The target is the KEOPS complex Pcc1-like subunit from Methanomicrobiales.

Target sequence: MSLISGKITTYHRNAECVAKAIASDNLKSMQTNSKGNTVITEIKGNKLRSIIASVDDYLMNLSISEDVCSYISEK

Starting antibody Fv, with heavy (H:) and light (L:) chains each numbered sequentially: VH: EVQLVESGGGLVQPGGSLRLSCAASGFTFSKYFMHWVRQATGKGLEWVSGIAPNAFDLYPDSVKGRFTISRENAKNSLYLQMNSLRAGDTAVYYCARDLNNYGEYYFVMDVWGQGTTVTVSS VL: DIQMTQSPSTLSASVGDRVTITCRASQSVDDYVAWYQQKPGKAPKLLIYKASTLQSGVPSRFSGSGSGTEFTLTISSLQPDDFATYYCKQNYYGITFGQGTKVEIK

Computed backbone of the complex, before any changes:
């Protein structure tokens, strides 16, 4: 049973593209959705430092997904 | 010096809502993980929520879905939105700073405010 | 949930006594344990983190030890300022405080 849950909300010009791109790379502990211009990711876990490490990895992947989604939109 | 000052406590009926504020000064607020910790009268300490500099928030199951932590880094302010309050939420609520080592969080509270009292009573 | 169980719950002691408080975690928390001091009507004060690291400004009569499931806070020679309630706290599986140990004048 998870002891801790958290949520990350970020804003993107093409949030649907970003959410779809990141969802394929997410760990099992994460659920990502989009609504309007937001991407919302929920994470659950029981070890604080593991959760923080997963969030750091997620944010790196999110940045890559945003770049890809921005490139597609402009081209 | 380093200070944390809580406000917004008060008397509220069960099912009600309340928003707590914490004003920070004397340090670079935007670089610190922050916490809310509560203590019922004559009882021990209970961690309520934490929030990273980038606003990633964390909750134990006991308050998940009812409480929302947030921060405004530009205003050096931390908040706790408490909804669906019940008698068991009655406590002194402390704002606390995490002991930070540049990119590593200890999950240890090195600076505490004086607390603000929340009373949930009919 | 990880439980942190302190013993004793209350301890009577005299100035100059060596005081030992123990804390047991229900599962291993490695060395991610901190100790706090709290006086009536005041916020807690950090004494020790990472099981044995003394916080800046805390007198050297305070020390901590342990890893895994058993942790100890020791006050080598109790001073009048040390009559307070002490809490252990783990930060490996979420954040959980012990129930507290009150140190009183004998």
């Amino acid at each position: 049973m998870s002891l801790i849950s958290g949520k990350i909300t970020t804003y993107h010009r093409n949030a649907e593209c970003v959410a779809k791109a990141i969802a394929s790379d997410n760990l099992k502990s994460m659920q990502t959705n989009s609504k309007g211009n937001t991407v919302i990711t929920e994470i659950k876990g029981n070890k604080l430092r593991s959760i923080i490490a997963s969030v750091d990895d997620y944010l790196m992947n999110l940045s890559i997904s945003e770049d890809v989604c921005s490139y597609i939109s402009e081209k | 010096e380093v200070q944390l000052v809580e406000s917004g406590g008060g008397l509220v009926q069960p099912g009600g809502s309340l928003r707590l504020s914490c004003a920070a000064s004397g340090f670079t607020f935007s670089k610190y993980f922050m916490h809310w910790v509560r203590q019922a009268t004559g009882k021990g300490l209970e961690w309520v929520s934490g929030i990273a500099p980038n606003a990633f928030d964390l909750y134990p199951d006991s308050v998940k879905g009812r409480f929302t932590i947030s921060r405004e880094n530009a205003k050096n302010s931390l908040y706790l939105q408490m909804n669906s309050l019940r008698a068991g939420d009655t406590a002194v609520y402390y704002c606390a700073r995490d002991l930070n080592n540049y990119g590593e969080y200890y999950f240890v509270m090195d600076v505490w405010g004086q607390g603000t009292t929340v009373t949930v009573s009919s | 949930d990880i439980q942190m169980t302190q013993s004793p719950s209350t301890l009577s002691a005299s100035v100059g006594d060596r005081v030992t408080i123990t804390c047991r975690a229900s599962q291993s928390v490695d060395d991610y344990v901190a100790w706090y001091q709290q006086k009536p009507g005041k916020a807690p004060k950090l004494l020790i983190y990472k099981a044995s690291t003394l916080q800046s400004g805390v007198p050297s009569r305070f020390s901590g030890s342990g890893s895994g499931t058993e942790f100890t806070l020791t006050i080598s020679s109790l001073q009048p300022d040390d009559f307070a309630t002490y809490y252990c706290k783990q930060n490996y599986y979420g954040i959980t405080f012990g129930q507290g140990t009150k140190v009183e004048i004998k």

Every structure and outcome here comes from computational prediction, not from measurement.

## Round 1: H:Phe56

Q: What does adding a hydroxyl through H:p.Phe56Tyr do in CDR-H2?

A: The design ranks far worse. H:Phe56 nestles among target strand residues Gly6, Lys7 and Ile8, along with Ile43 and helix residues Ile51, Ile52 and Val55. The variant cannot be placed reliably, perhaps because this largely nonpolar pocket accommodates a hydroxyl poorly.

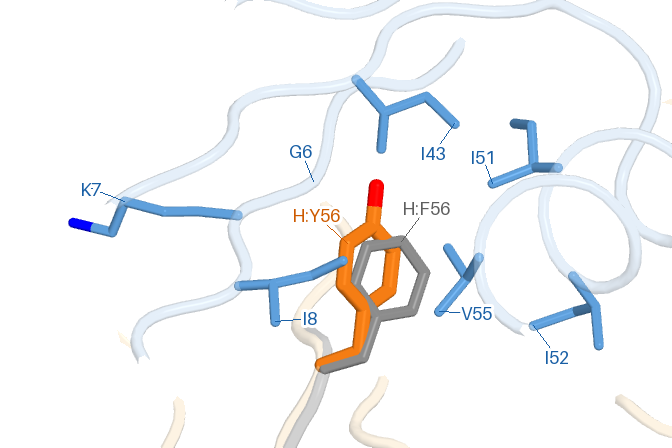
H:p.Phe56Tyr overlaid on the earlier pose, with the old side chain gray, the new one orange and target residues, including Ile8 and Val55, blue. Each close-up shows one of several predicted models, with close polar atoms joined by dashes; the description keeps to bonds found in a majority of the models.

## Round 2: H:Leu58

Q: How does H:p.Leu58Ser, also in CDR-H2, fare?

A: It is predicted to weaken binding greatly. H:Leu58 rests against Ile4 on the target's strand, and with serine no dependable arrangement emerges. A small polar group probably cannot replace that hydrophobic fit.

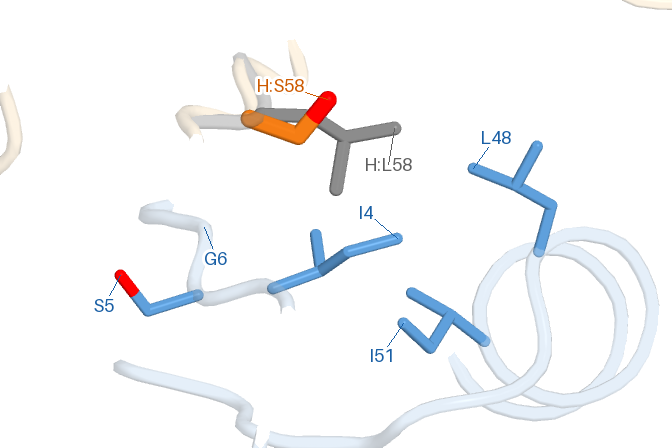
H:p.Leu58Ser overlaid on the earlier pose, near target Ile4 and Leu48.

## Round 3: L:Ile95

Q: What happens when L:p.Ile95Arg brings a charge into CDR-L3?

A: The result is expected to be a much weaker binder. L:Ile95 only grazes target Leu48, yet the variant's placement is uncertain. A long, charged side chain may be hard to house beside that leucine.

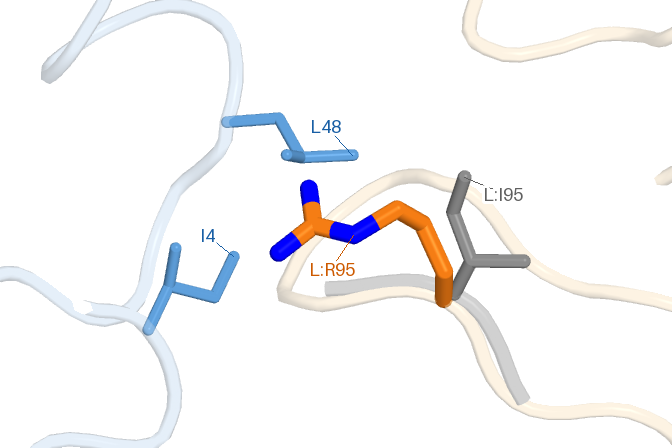
L:p.Ile95Arg overlaid on the earlier pose, near target Ile4 and Leu48.

## Round 4: H:Phe56

Q: What about a smaller hydrophobic residue, with H:p.Phe56Val?

A: This ranks far worse. Phenylalanine spans the target's strand and helix, whereas valine yields no trustworthy complex. Short and branched near the backbone, it may not reach into the pocket. The starting design remains the template, the best so far.

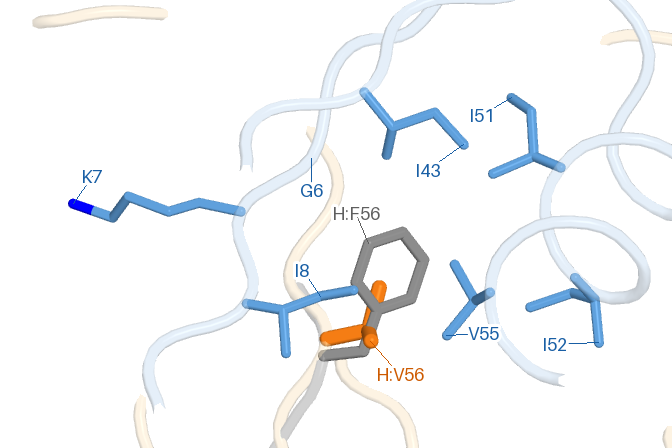
H:p.Phe56Val overlaid on the earlier pose, near target Ile8, Ile51 and Val55.

## Round 5: H:Tyr106

Q: How does an acid in CDR-H3, H:p.Tyr106Glu, change things?

A: The modelled interaction gets stronger. The backbone hydrogen bond to target Arg49 persists, and neighbouring H:Tyr105 now meets target Ile52. Negative charge near the arginine may contribute, although no salt bridge appears. This becomes the template.

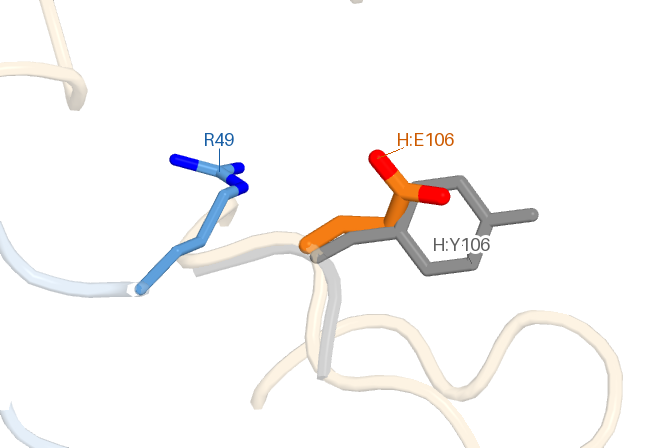
H:p.Tyr106Glu beside target Arg49.

## Round 6: H:Phe107

Q: And an acid next door, H:p.Phe107Asp?

A: It is expected to hurt badly. H:Phe107 lies against Leu48, Arg49 and Ile52 of the target's helix, and the variant has no convincing docked position. Aspartate presumably cannot cover this surface as the ring does.

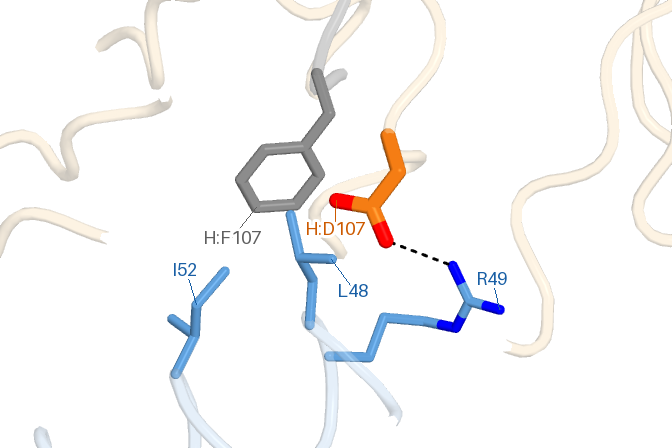
H:p.Phe107Asp with target Leu48, Arg49 and Ile52.

## Round 7: L:Tyr92

Q: What follows from L:p.Tyr92Lys in CDR-L3?

A: The ranking hardly moves, and the template stays. Packing against target Lys47 disappears, while the main-chain hydrogen bond with target Leu48 survives. That bond, which needs no particular side chain, may matter more.

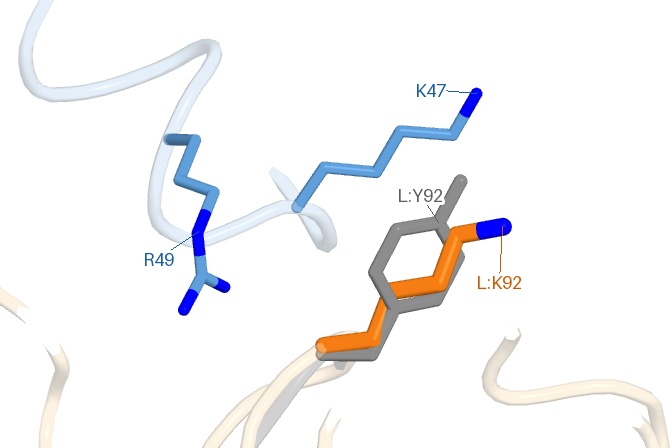
L:p.Tyr92Lys with target Lys47 and Arg49.

## Round 8: H:Phe56

Q: How does the pocket respond to H:p.Phe56Leu?

A: The design ranks better and becomes the template. Leucine keeps only target Gly6, Ile8 and Val55 as partners, and H:Asp57 loses its side-chain hydrogen bond to the backbone of target Lys7. These losses do not explain the gain. Leucine may fit more easily than a ring while reaching further than valine.

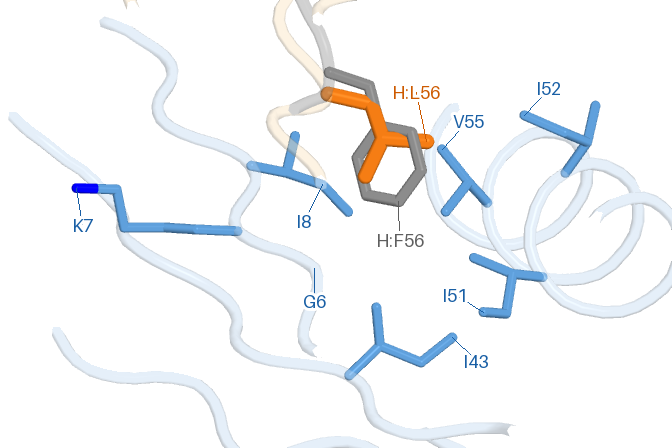
H:p.Phe56Leu among target residues including Gly6, Ile8 and Val55.

## Round 9: H:Asp57

Q: What does one extra methylene, from H:p.Asp57Glu, do in CDR-H2?

A: It is predicted to strengthen binding greatly. Glutamate retains the backbone pairing with target Lys7 and also leans against that residue, plausibly thanks to its longer reach. Elsewhere, H:Leu56 gains contact with the same lysine, and L:Tyr92 gains a hydrogen bond to target Lys47. The mutation joins the template.

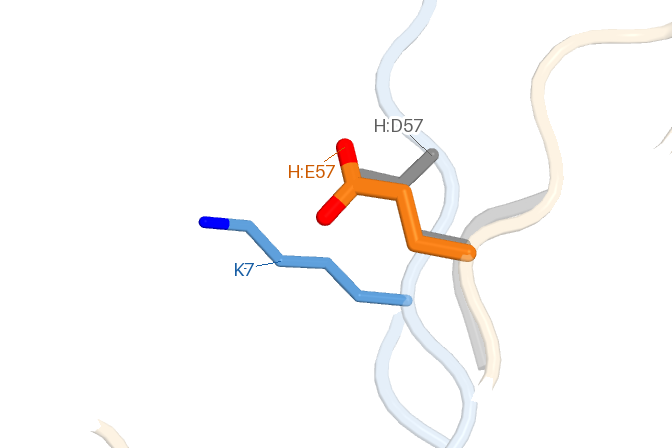
H:p.Asp57Glu beside target Lys7.

## Round 10: L:Tyr93

Q: What if L:p.Tyr93Gly removes a CDR-L3 side chain?

A: The design ranks about the same, so tyrosine stays. Its packing with target Met1, Asn46 and Lys47 gives way to glancing contacts, and L:Ile95 loses the packing it has in the template against target Leu48. In possible compensation, H:Asp61 forms hydrogen bonds with target Leu3 and Ser5, and L:Ile2 meets target Leu3.

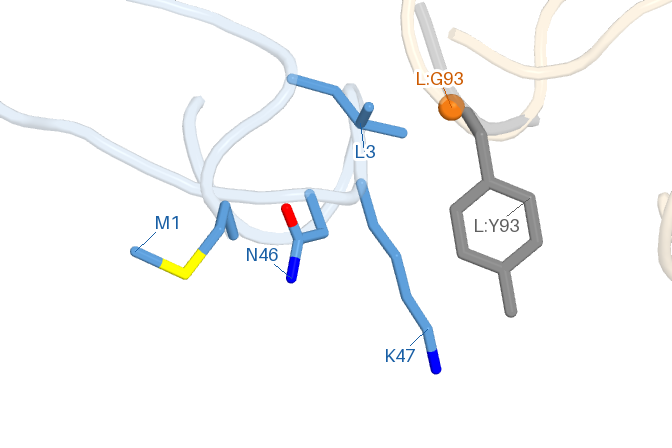
L:p.Tyr93Gly with target Met1, Leu3, Asn46 and Lys47.

## Round 11: L:Tyr92

Q: How does L:p.Tyr92Asp fare beside target Lys47?

A: Predicted binding is essentially unchanged. Aspartate trades the hydrogen bond to that lysine for a salt bridge, keeping the packing and the backbone bond with target Leu48. The cost of stripping water from the charges may offset their attraction. The template keeps tyrosine.

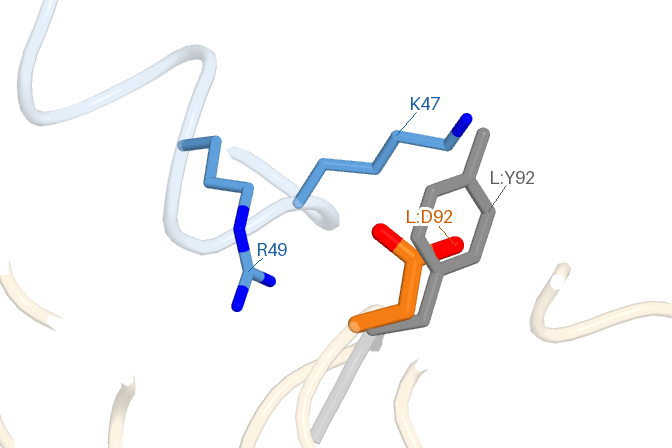
L:p.Tyr92Asp with target Lys47 and Arg49.

## Round 12: L:Gly94

Q: What comes of adding a ring to CDR-L3 with L:p.Gly94Tyr?

A: The modelled interaction gets much weaker. Glycine brushes target Ile4, Asn46 and Leu48, while the tyrosine variant cannot be positioned with confidence. The ring may be too large for this space.

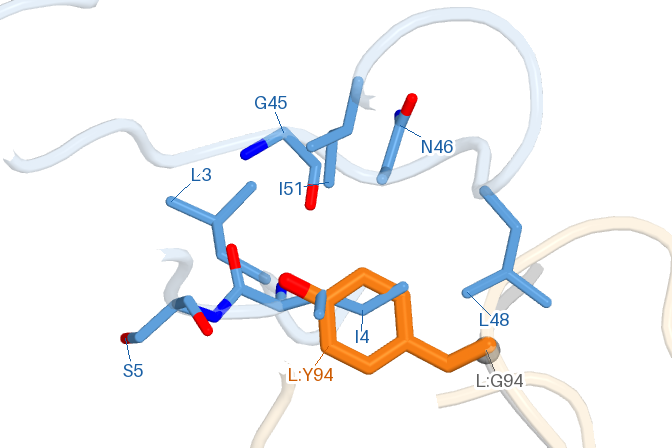
L:p.Gly94Tyr overlaid on the earlier pose, near target Ile4, Asn46 and Leu48.

## Round 13: L:Gly94

Q: And L:p.Gly94Ile at the same position?

A: It ranks about level with the template and is not kept. Isoleucine settles against target Ile4, and framework H:Lys64 gains a hydrogen bond to target Ser5. There seems to be room for a moderate side chain, though the added contacts bring no clear benefit.

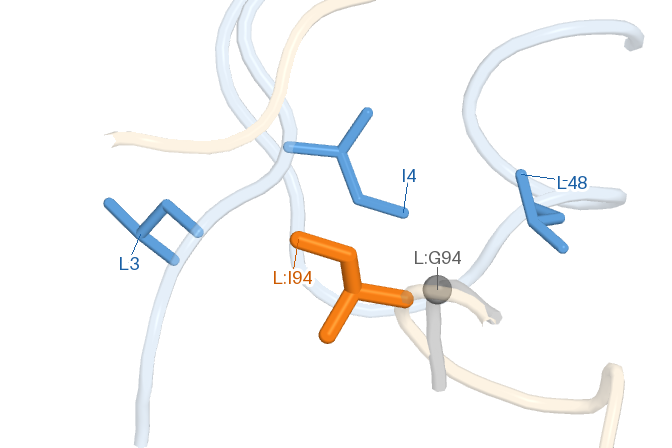
L:p.Gly94Ile with target Leu3, Ile4 and Leu48.

## Round 14: H:Leu58

Q: What does H:p.Leu58Met, one hydrophobic residue for another, do?

A: A far weaker binder is expected. Leucine contacts target Ile4, but methionine leaves the binding geometry unresolved. Since serine also fares badly, leucine's branched shape may matter as well as its hydrophobicity.

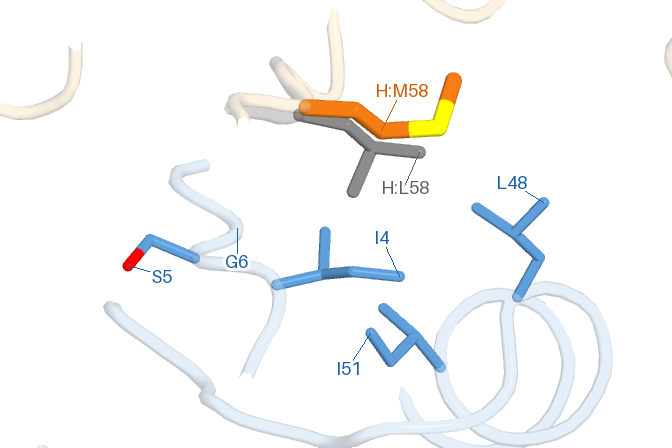
H:p.Leu58Met overlaid on the earlier pose, near target Ile4 and Leu48.

## Round 15: L:Tyr32

Q: What happens when L:p.Tyr32Phe removes a hydroxyl from CDR-L1?

A: The ranking holds steady, as does the template. Either ring lies against target Arg49, suggesting that the hydroxyl adds little.

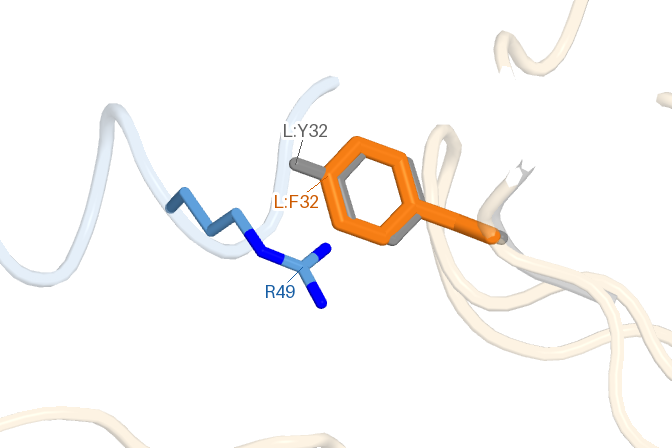
L:p.Tyr32Phe beside target Arg49.

## Round 16: L:Ile95

Q: How does the polar mutation L:p.Ile95Asn fare?

A: It is expected neither to help nor to hurt, and isoleucine stays. Close contact with target Leu48 fades to a light touch. That packing seems dispensable, so arginine's result on an earlier template probably reflects bulk or charge.

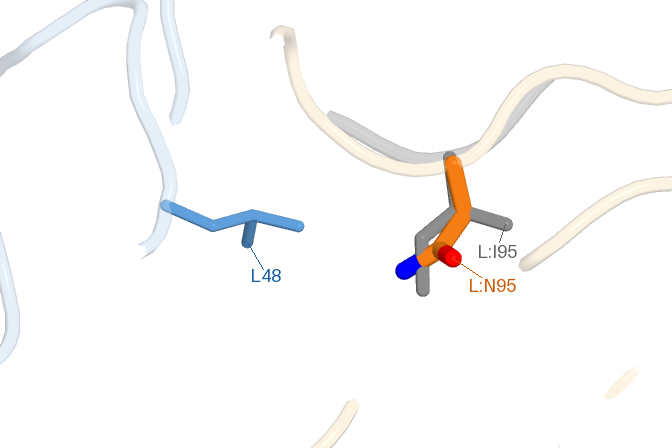
L:p.Ile95Asn beside target Leu48.

## What the target wants

The best design carries H:p.Phe56Leu, H:p.Asp57Glu and H:p.Tyr106Glu. It ranks far better than the start, and its interface is predicted with confidence.

Final sequence: VH: EVQLVESGGGLVQPGGSLRLSCAASGFTFSKYFMHWVRQATGKGLEWVSGIAPNALELYPDSVKGRFTISRENAKNSLYLQMNSLRAGDTAVYYCARDLNNYGEYEFVMDVWGQGTTVTVSS VL: DIQMTQSPSTLSASVGDRVTITCRASQSVDDYVAWYQQKPGKAPKLLIYKASTLQSGVPSRFSGSGSGTEFTLTISSLQPDDFATYYCKQNYYGITFGQGTKVEIK

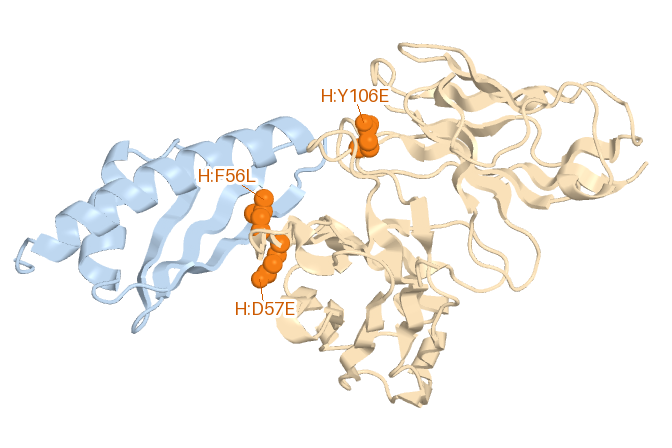
The final complex, with the target pale blue, the binder pale orange and the changed side chains as orange spheres.

The predictions favor a CDR-H2 that pairs with the target's strand, backbone to backbone, through H:Glu57 with target Lys7 and H:Tyr59 with target Ser5. Side-chain shape matters here: among those tried, leucine is preferred at H:56 and H:58, and glutamate at H:57. Along the target's helix, they favor the aromatic H:Phe107 over Leu48, Arg49 and Ile52, with glutamate at H:106.

The light chain supplies backbone hydrogen bonds from L:Asn91 to target Arg49 and from L:Tyr92 to target Leu48. Its side chains appear more forgiving, with the mutations at L:32, L:92 and L:93 making little difference.

The predictions argue against tyrosine or valine at H:56, serine or methionine at H:58, aspartate at H:107, tyrosine at L:94 and arginine at L:95.